A phenylalanine on an exposed strand of the ribosome maturation factor RimM marks this site: its backbone is available for pairing with a binder strand, while its ring lies beside a patch of aliphatic side chains. All effects on binding described here are estimated from computed structures, and none has been tested experimentally.

Target sequence: MVEYLTVGKVANTHGVHGELKVIPTTSDISRFDYLKIVWVEKNGKLTEYFVDSVRYHKNFVLIRLHGIDTMDKAAELKNCELKVNRKNARPLDENEFFIADLLECEVYEGDEYLGKITDVLQTGSNDVYVVNGGKYGEILIPALLNVVLKVDIENKRVQVVLPEGLIER

Starting minibinder: ELRRLEFDNPADRQFVRDFLDAHFASVPSPGLTAEDLDGLSDRSAFKLGYELNIYKVLDPEGKNTLRSRR

The binder has 70 residues, so higher numbers always belong to the target, and lower ones belong to the binder unless stated otherwise. Its C-terminal strand pairs with that phenylalanine, F97, and its third helix lies across the target surface around T123, P142 and L144. Each variant is made from the template, the best design so far, and is judged against it. Initially, the template is the starting design.

The first variant combines P30Y, L48D, E51V and S68N. Loop residue P30 grazes Q122, while on the third helix L48 lightly touches V128 and L140, and E51 brushes L140, P142 and L166. In the strand, S68 rests against I99 and hydrogen-bonds to Q122 and D127. The predicted effect is strongly negative, and no reliable pose emerges. Asparagine may crowd the serine's niche, and aspartate puts a charge beside hydrophobic residues, but the replacements cannot be judged separately.

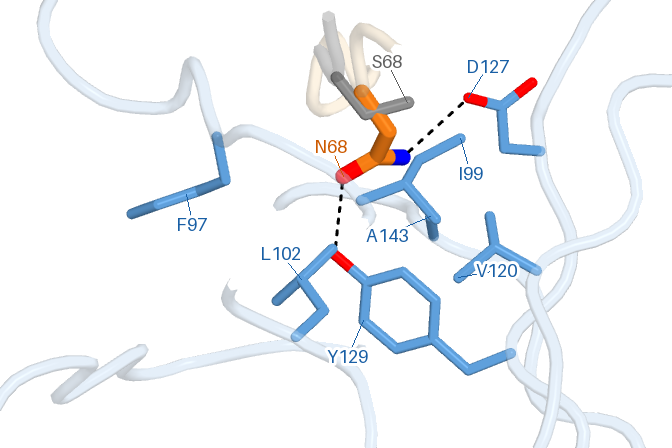
S68N near target I99, V120 and D127, with the old side chain in gray, the new one in orange and target residues in blue. Dashes in these pictures mark polar contacts in a single prediction; the discussion ignores those that don't recur across predictions.

Next come S29H, L48F, T65N and R70Y. Loop residue S29 has no persistent partner, L48 skims V128 and L140, T65 leans on N126 from the loop before the strand, and terminal R70 contacts I99 and hydrogen-bonds to Q122. This variant underperforms in silico. Its placement is uncertain, so a lost arginine hydrogen bond and excess bulk at position 48 are only possible explanations.

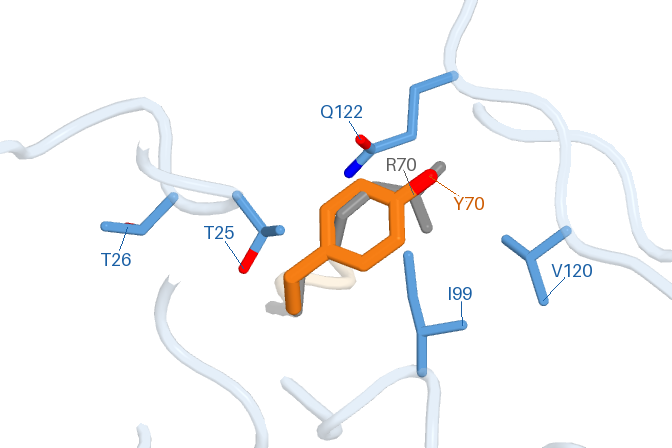
R70Y with target I99, V120 and Q122.

P30T, G31Q, G39Y and R69Y are made together. P30 and G31 just reach Q122, and G39 in the second helix has no regular contact. Strand residue R69 forms a salt bridge with E96, hydrogen-bonds to the backbone of R90 and P91, lies against R90 and F98, and pairs its backbone with F97 and I99. The set is expected to hurt, and the binder has no well-defined position. Tyrosine cannot reproduce arginine's polar network, though the altered loop could also contribute.

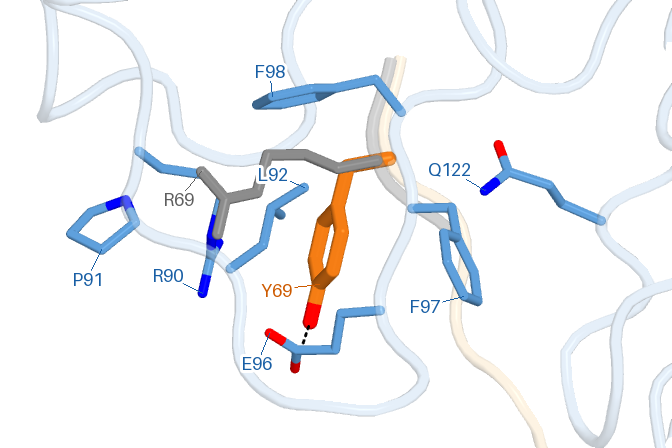
R69Y among target R90, P91, E96 and F98.

R67V changes a strand residue that lies against E96 and makes backbone hydrogen bonds with N95 and F97. The modelled interaction gets weaker, with no dependable pose to inspect. Valine generally suits strands, so the loss suggests that a long, positive side chain is useful beside acidic E96.

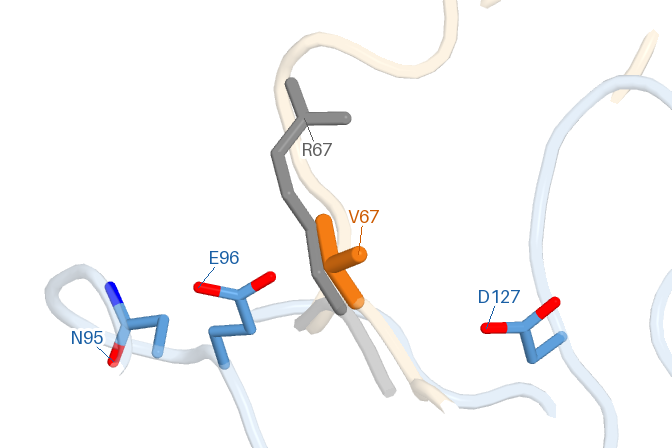
R67V beside target N95, E96 and D127.

L40F enlarges a loop residue that has no lasting contact with the target. The predicted effect is essentially neutral, and the template keeps leucine. Phenylalanine also finds no partner, which probably explains the indifference, although the pose shifts and E51 comes to rest on L140.

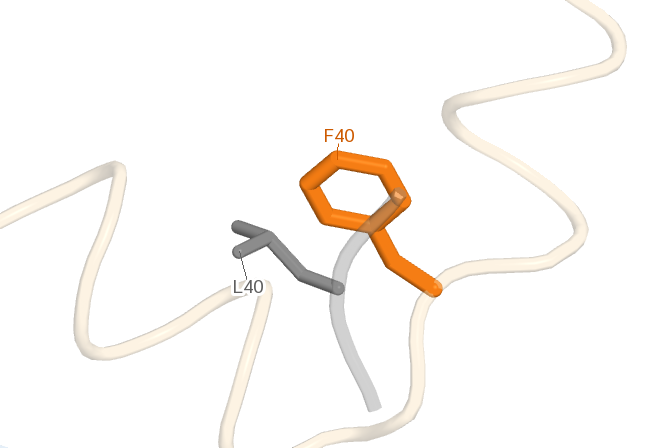
L40F, with the old binder overlaid on the new pose and no target residue near enough to draw.

Another variant carries L48I, L52A, Y55W and R69L. Along the third helix, L48 grazes V128 and L140, L52 meets T123, and Y55 covers P142 and L144; in the strand, R69 engages R90, P91, E96 and F98. The combination underperforms in silico and cannot be placed with confidence. Leucine lacks the charge and side-chain hydrogen bonds of R69, but reshaping the helix face may matter as much.

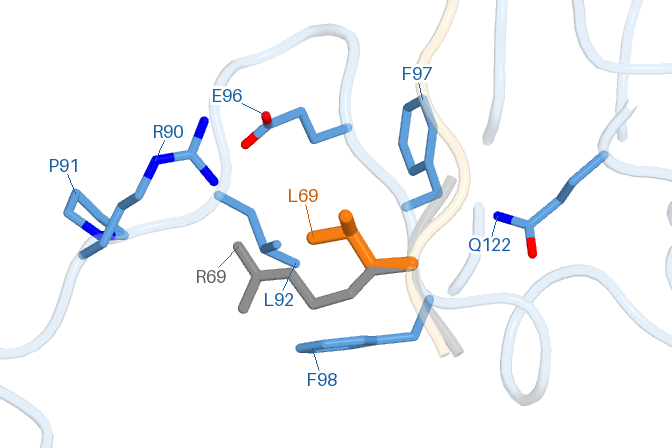
R69L with target R90, P91, E96 and F98.

On its own, L52V shortens the helix side chain that contacts T123. It is expected to hurt. No convincing complex results, but valine plausibly falls short of T123, and its branching near the backbone is less favorable in a helix.

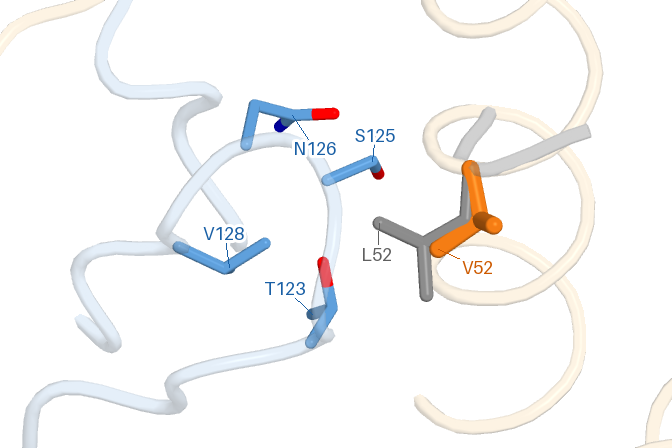
L52V near target T123, S125, N126 and V128.

N64S alters the loop before the strand, where N64 shares a backbone hydrogen bond with L145. The modelled interaction gets much weaker, and the pose becomes unreliable. That contact does not explain the loss, since serine has the same backbone groups. Asparagine may help hold the loop in shape.

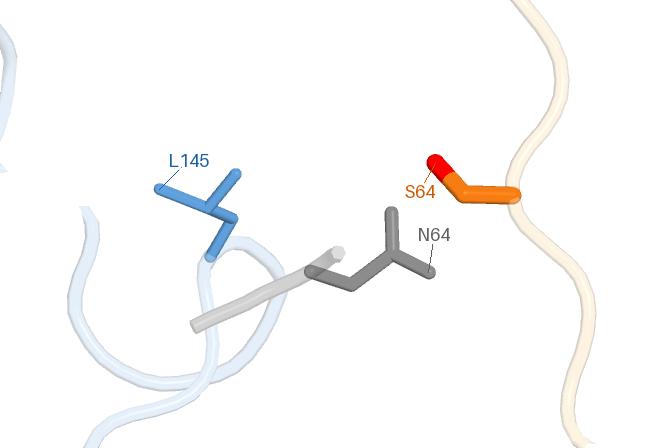
N64S beside target L145, with the variant overlaid on the earlier design's pose.

Y55A removes the aromatic ring that the third helix sets against P142 and L144. This variant outperforms the template in silico by a wide margin and becomes the new template. A55 contacts N126 and L144. Elsewhere, P30 settles against Q122, G31 gains a backbone hydrogen bond with it, and L48 closes onto L140. The tyrosine probably props the binder away from the target, whereas a methyl group lets the helix and neighboring loop sit closer.

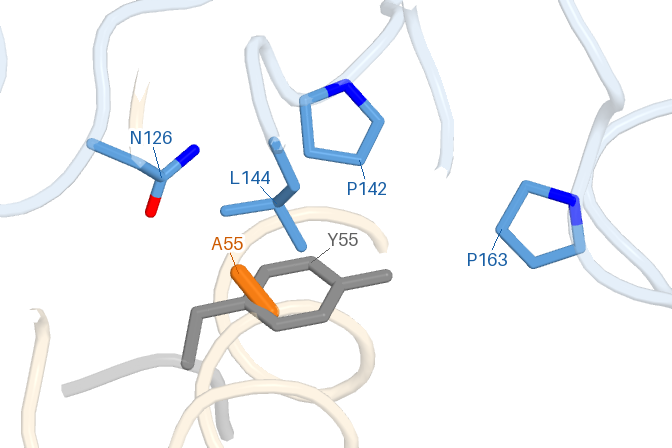
Y55A with target N126, P142, L144 and P163.

With A55 in place, L66P replaces the loop leucine that nestles among F97, A143, L144, L145 and V148 and bonds to the backbone of A143. The predicted effect is sharply negative. Proline still touches A143, L144 and L145 but loses F97, V148 and the hydrogen bond, while R4 gains a salt bridge with E168. Proline's short reach and lack of an amide hydrogen likely both count against it.

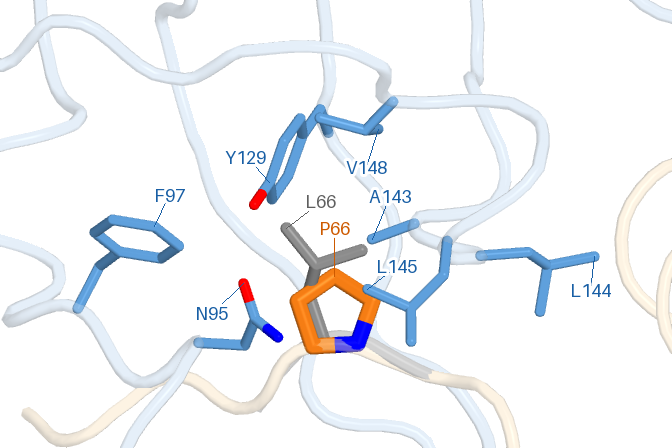
L66P among target F97, A143, L144, L145 and V148.

N64R, T65S, L66I and S68V change the loop and strand together. In the template, N64 touches and hydrogen-bonds to L145, T65 contacts N126, L66 fills the hydrophobic patch beside F97, and S68 bonds to Q122 and D127. The variant underperforms badly in silico. R64 keeps only the backbone bond, S65 leaves N126, and I66 retains all of leucine's partners. V68 presses against I99, V120, Q122 and D127, but only its backbone hydrogen bond to D127 survives. Losing the hydroxyl at position 68 is a plausible cause, though it is not isolated here.

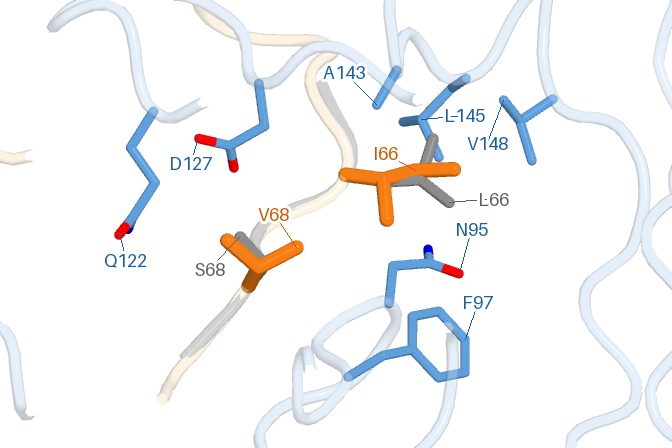
L66I and S68V with target F97, Q122, D127, A143 and V148.

F24D puts an acid in the first helix, where phenylalanine lies against T123. The modelled interaction weakens. D24 has no stable target contact, and H23 trades its bond to the T123 backbone for one to S125, now leaning on both residues. S29 and P30 lose their contacts with Q122. The ring seems to support the nearby loop as well as covering T123, a role that a small charged group is unlikely to fill.

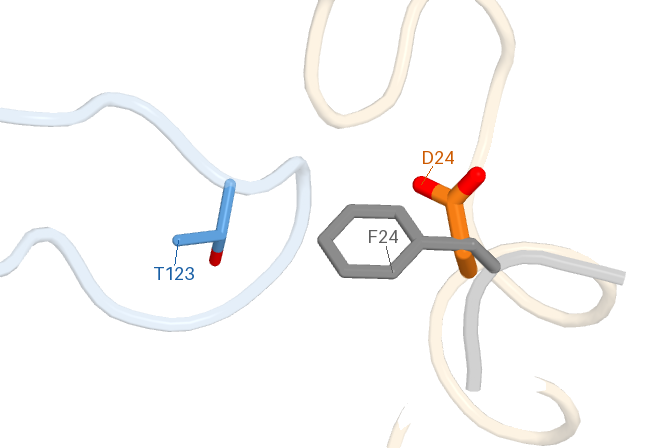
F24D next to target T123.

I54V trims a methyl group from a third-helix residue that touches P163. The predicted effect is negative. Valine still reaches P163, but the S29 hydrogen bond and P30 contact with Q122 disappear. The local contacts offer no explanation; a subtle change in helix seating may be passed on to the loop.

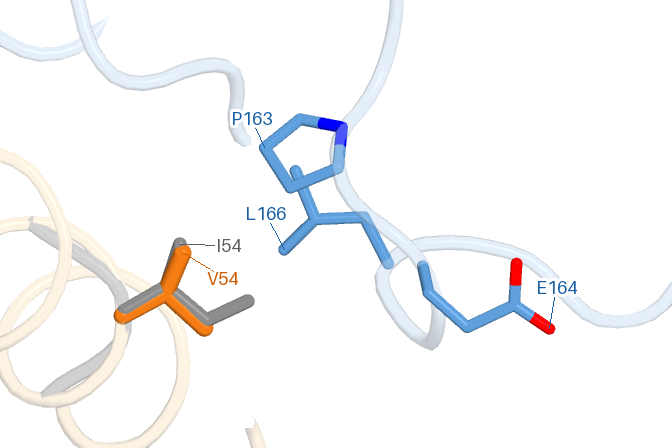
I54V near target P163, E164 and L166.

R69P replaces the strand arginine that bridges to E96, bonds to the R90 and P91 backbone, lies along R90, L92 and F98, and pairs with F97 and I99. The replacement is expected to hurt. Proline keeps only the F98 contact and the backbone bond to I99, and S68 loses a hydrogen bond to Q122. The cost probably reflects both the missing arginine side chain and interrupted strand pairing.

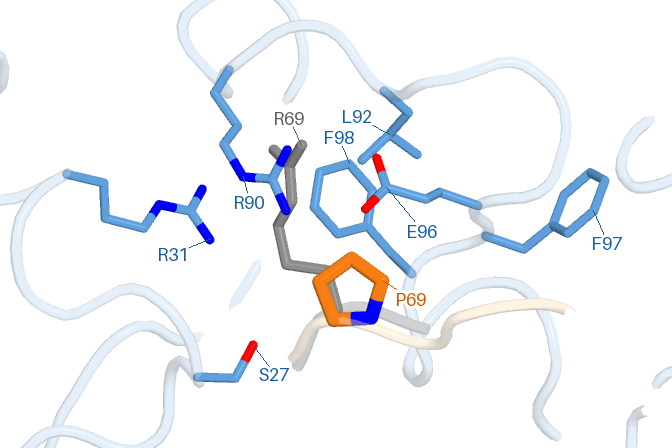
R69P with target R90, L92, E96, F97 and F98.

V27S, E51L, T65M and S68Y make up the next variant. Loop residue V27 rests on G124, E51 hydrogen-bonds to N126 and contacts V128 and P142, T65 touches N126, and S68 sits between I99, Q122 and D127. The modelled interaction gets far weaker, with no trustworthy pose. Tyrosine may be too large for the serine's niche. Every variant that replaces S68 fares very poorly, although each carries other replacements too.

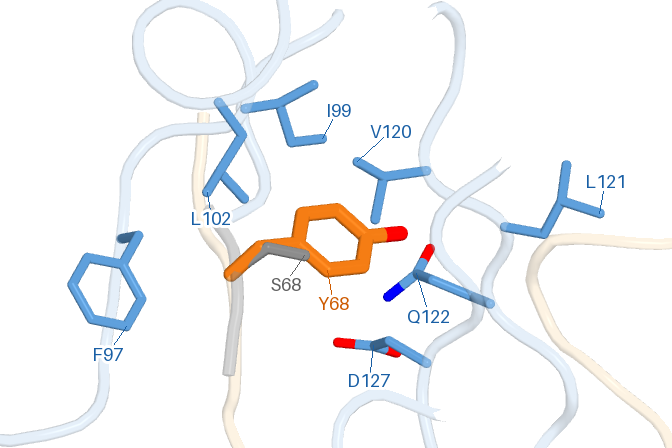
S68Y among target I99, V120, Q122 and D127.

L66S puts a small polar residue where leucine contacts F97, A143, L144, L145 and V148. It underperforms in silico. Serine keeps the contact and backbone bond with A143 and adds a hydrogen bond to the N95 backbone, but gives up the rest of the patch. As with proline, the result suggests that this position needs to fill the hydrophobic space.

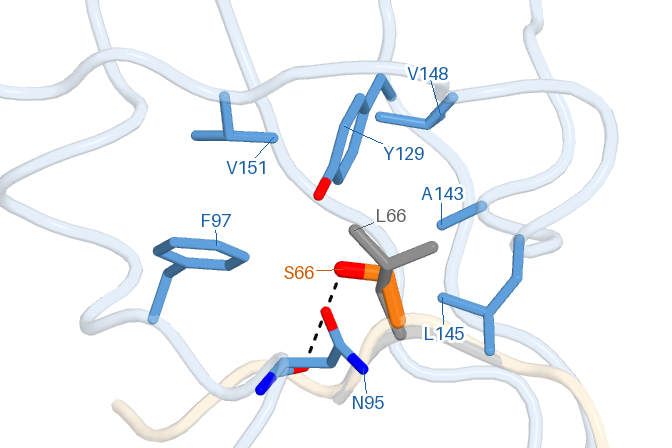
L66S with target N95, F97, A143, L145 and V148.

R69E reverses the charge of a residue that forms a salt bridge with E96 and bonds to the R90 and P91 backbone, yet lies close to the positive R90 side chain. The predicted effect is negative. Glutamate keeps the strand pairing, forms a salt bridge with R90 and hydrogen-bonds to target T26 and S27, while R67 picks up a salt bridge with E96. However, E69 now sits near the like charge of E96, the bonds to the R90 and P91 backbone are gone, and Q122 loses its P30 contact and a hydrogen bond from S68. Arginine's ability to donate hydrogen bonds to backbone carbonyls may outweigh its repulsion from R90.

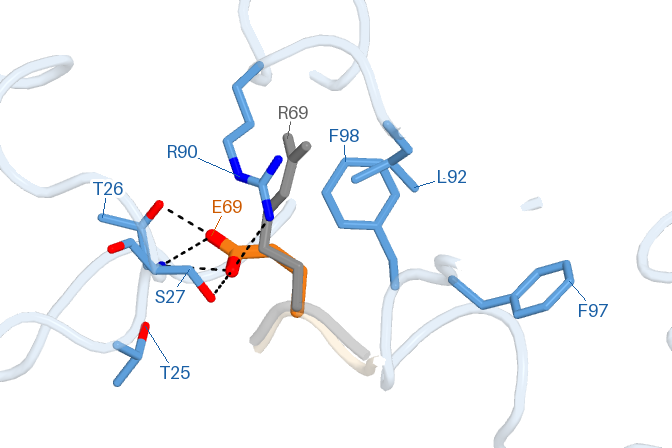
R69E with the target's T26, S27, R90 and F98.

E6S, N9D, V27T and E51A are applied together. Loop residues E6 and N9 have no consistent target partners, V27 touches G124, and E51 lies over V128 and P142 while hydrogen-bonding to N126. The modelled interaction gets stronger, and all four replacements enter the template. T27 keeps the G124 contact, and A51 stays on V128 and P142 without the hydrogen bond. L32 now meets L121, L48 reaches V128 and S44 bonds to E138, while T65 leaves N126. A small nonpolar residue at position 51 may seat the helix better, as alanine seems to at 55, but no single replacement can take the credit.

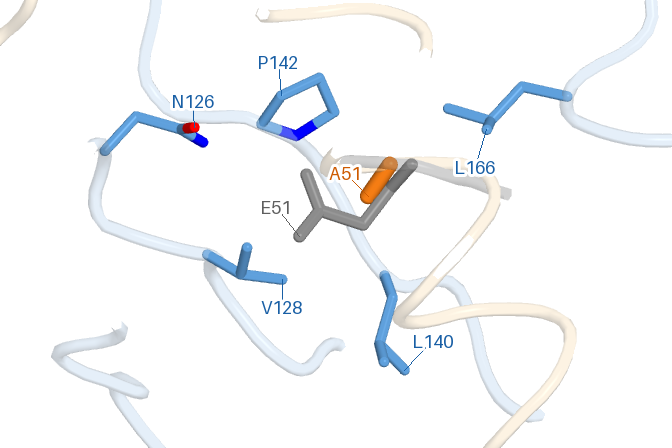
E51A near target N126, V128, L140 and P142.

This variant is the best design overall. It carries E6S, N9D, V27T, E51A and Y55A, far outperforms the start in silico, and has a confidently predicted interface.

Final sequence: ELRRLSFDDPADRQFVRDFLDAHFASTPSPGLTAEDLDGLSDRSAFKLGYALNIAKVLDPEGKNTLRSRR

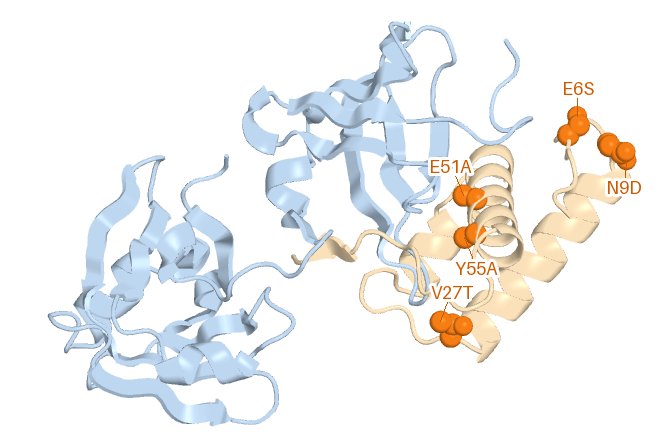
The final complex, with the target in pale blue, the binder in pale orange and side chains that differ from the start as orange spheres.

Against RimM, the predictions favor a binder whose C-terminal loop and strand make backbone hydrogen bonds with L145, A143, N95, F97 and I99. Along this segment they prefer asparagine at 64, leucine at 66 to fill the patch beside F97 and V148, and arginines at 67 and 69 near acidic D93 and E96. Serine at 68 appears to suit Q122 and D127, although that evidence comes only from combined replacements. Proline at 66 or 69, a small polar residue at 66 and an acid at 69 are all expected to weaken binding.

On the third helix, the predictions favor a low, nonpolar face toward V128, P142 and L144, with alanine at 55 and, less certainly, at 51. The preference for small residues is local: L52 and F24 are best kept large and hydrophobic against T123, as is I54 against P163. The changes to avoid here, as modelled, are a bulky ring at 55, shortening to valine at 52 or 54, and an acid at 24.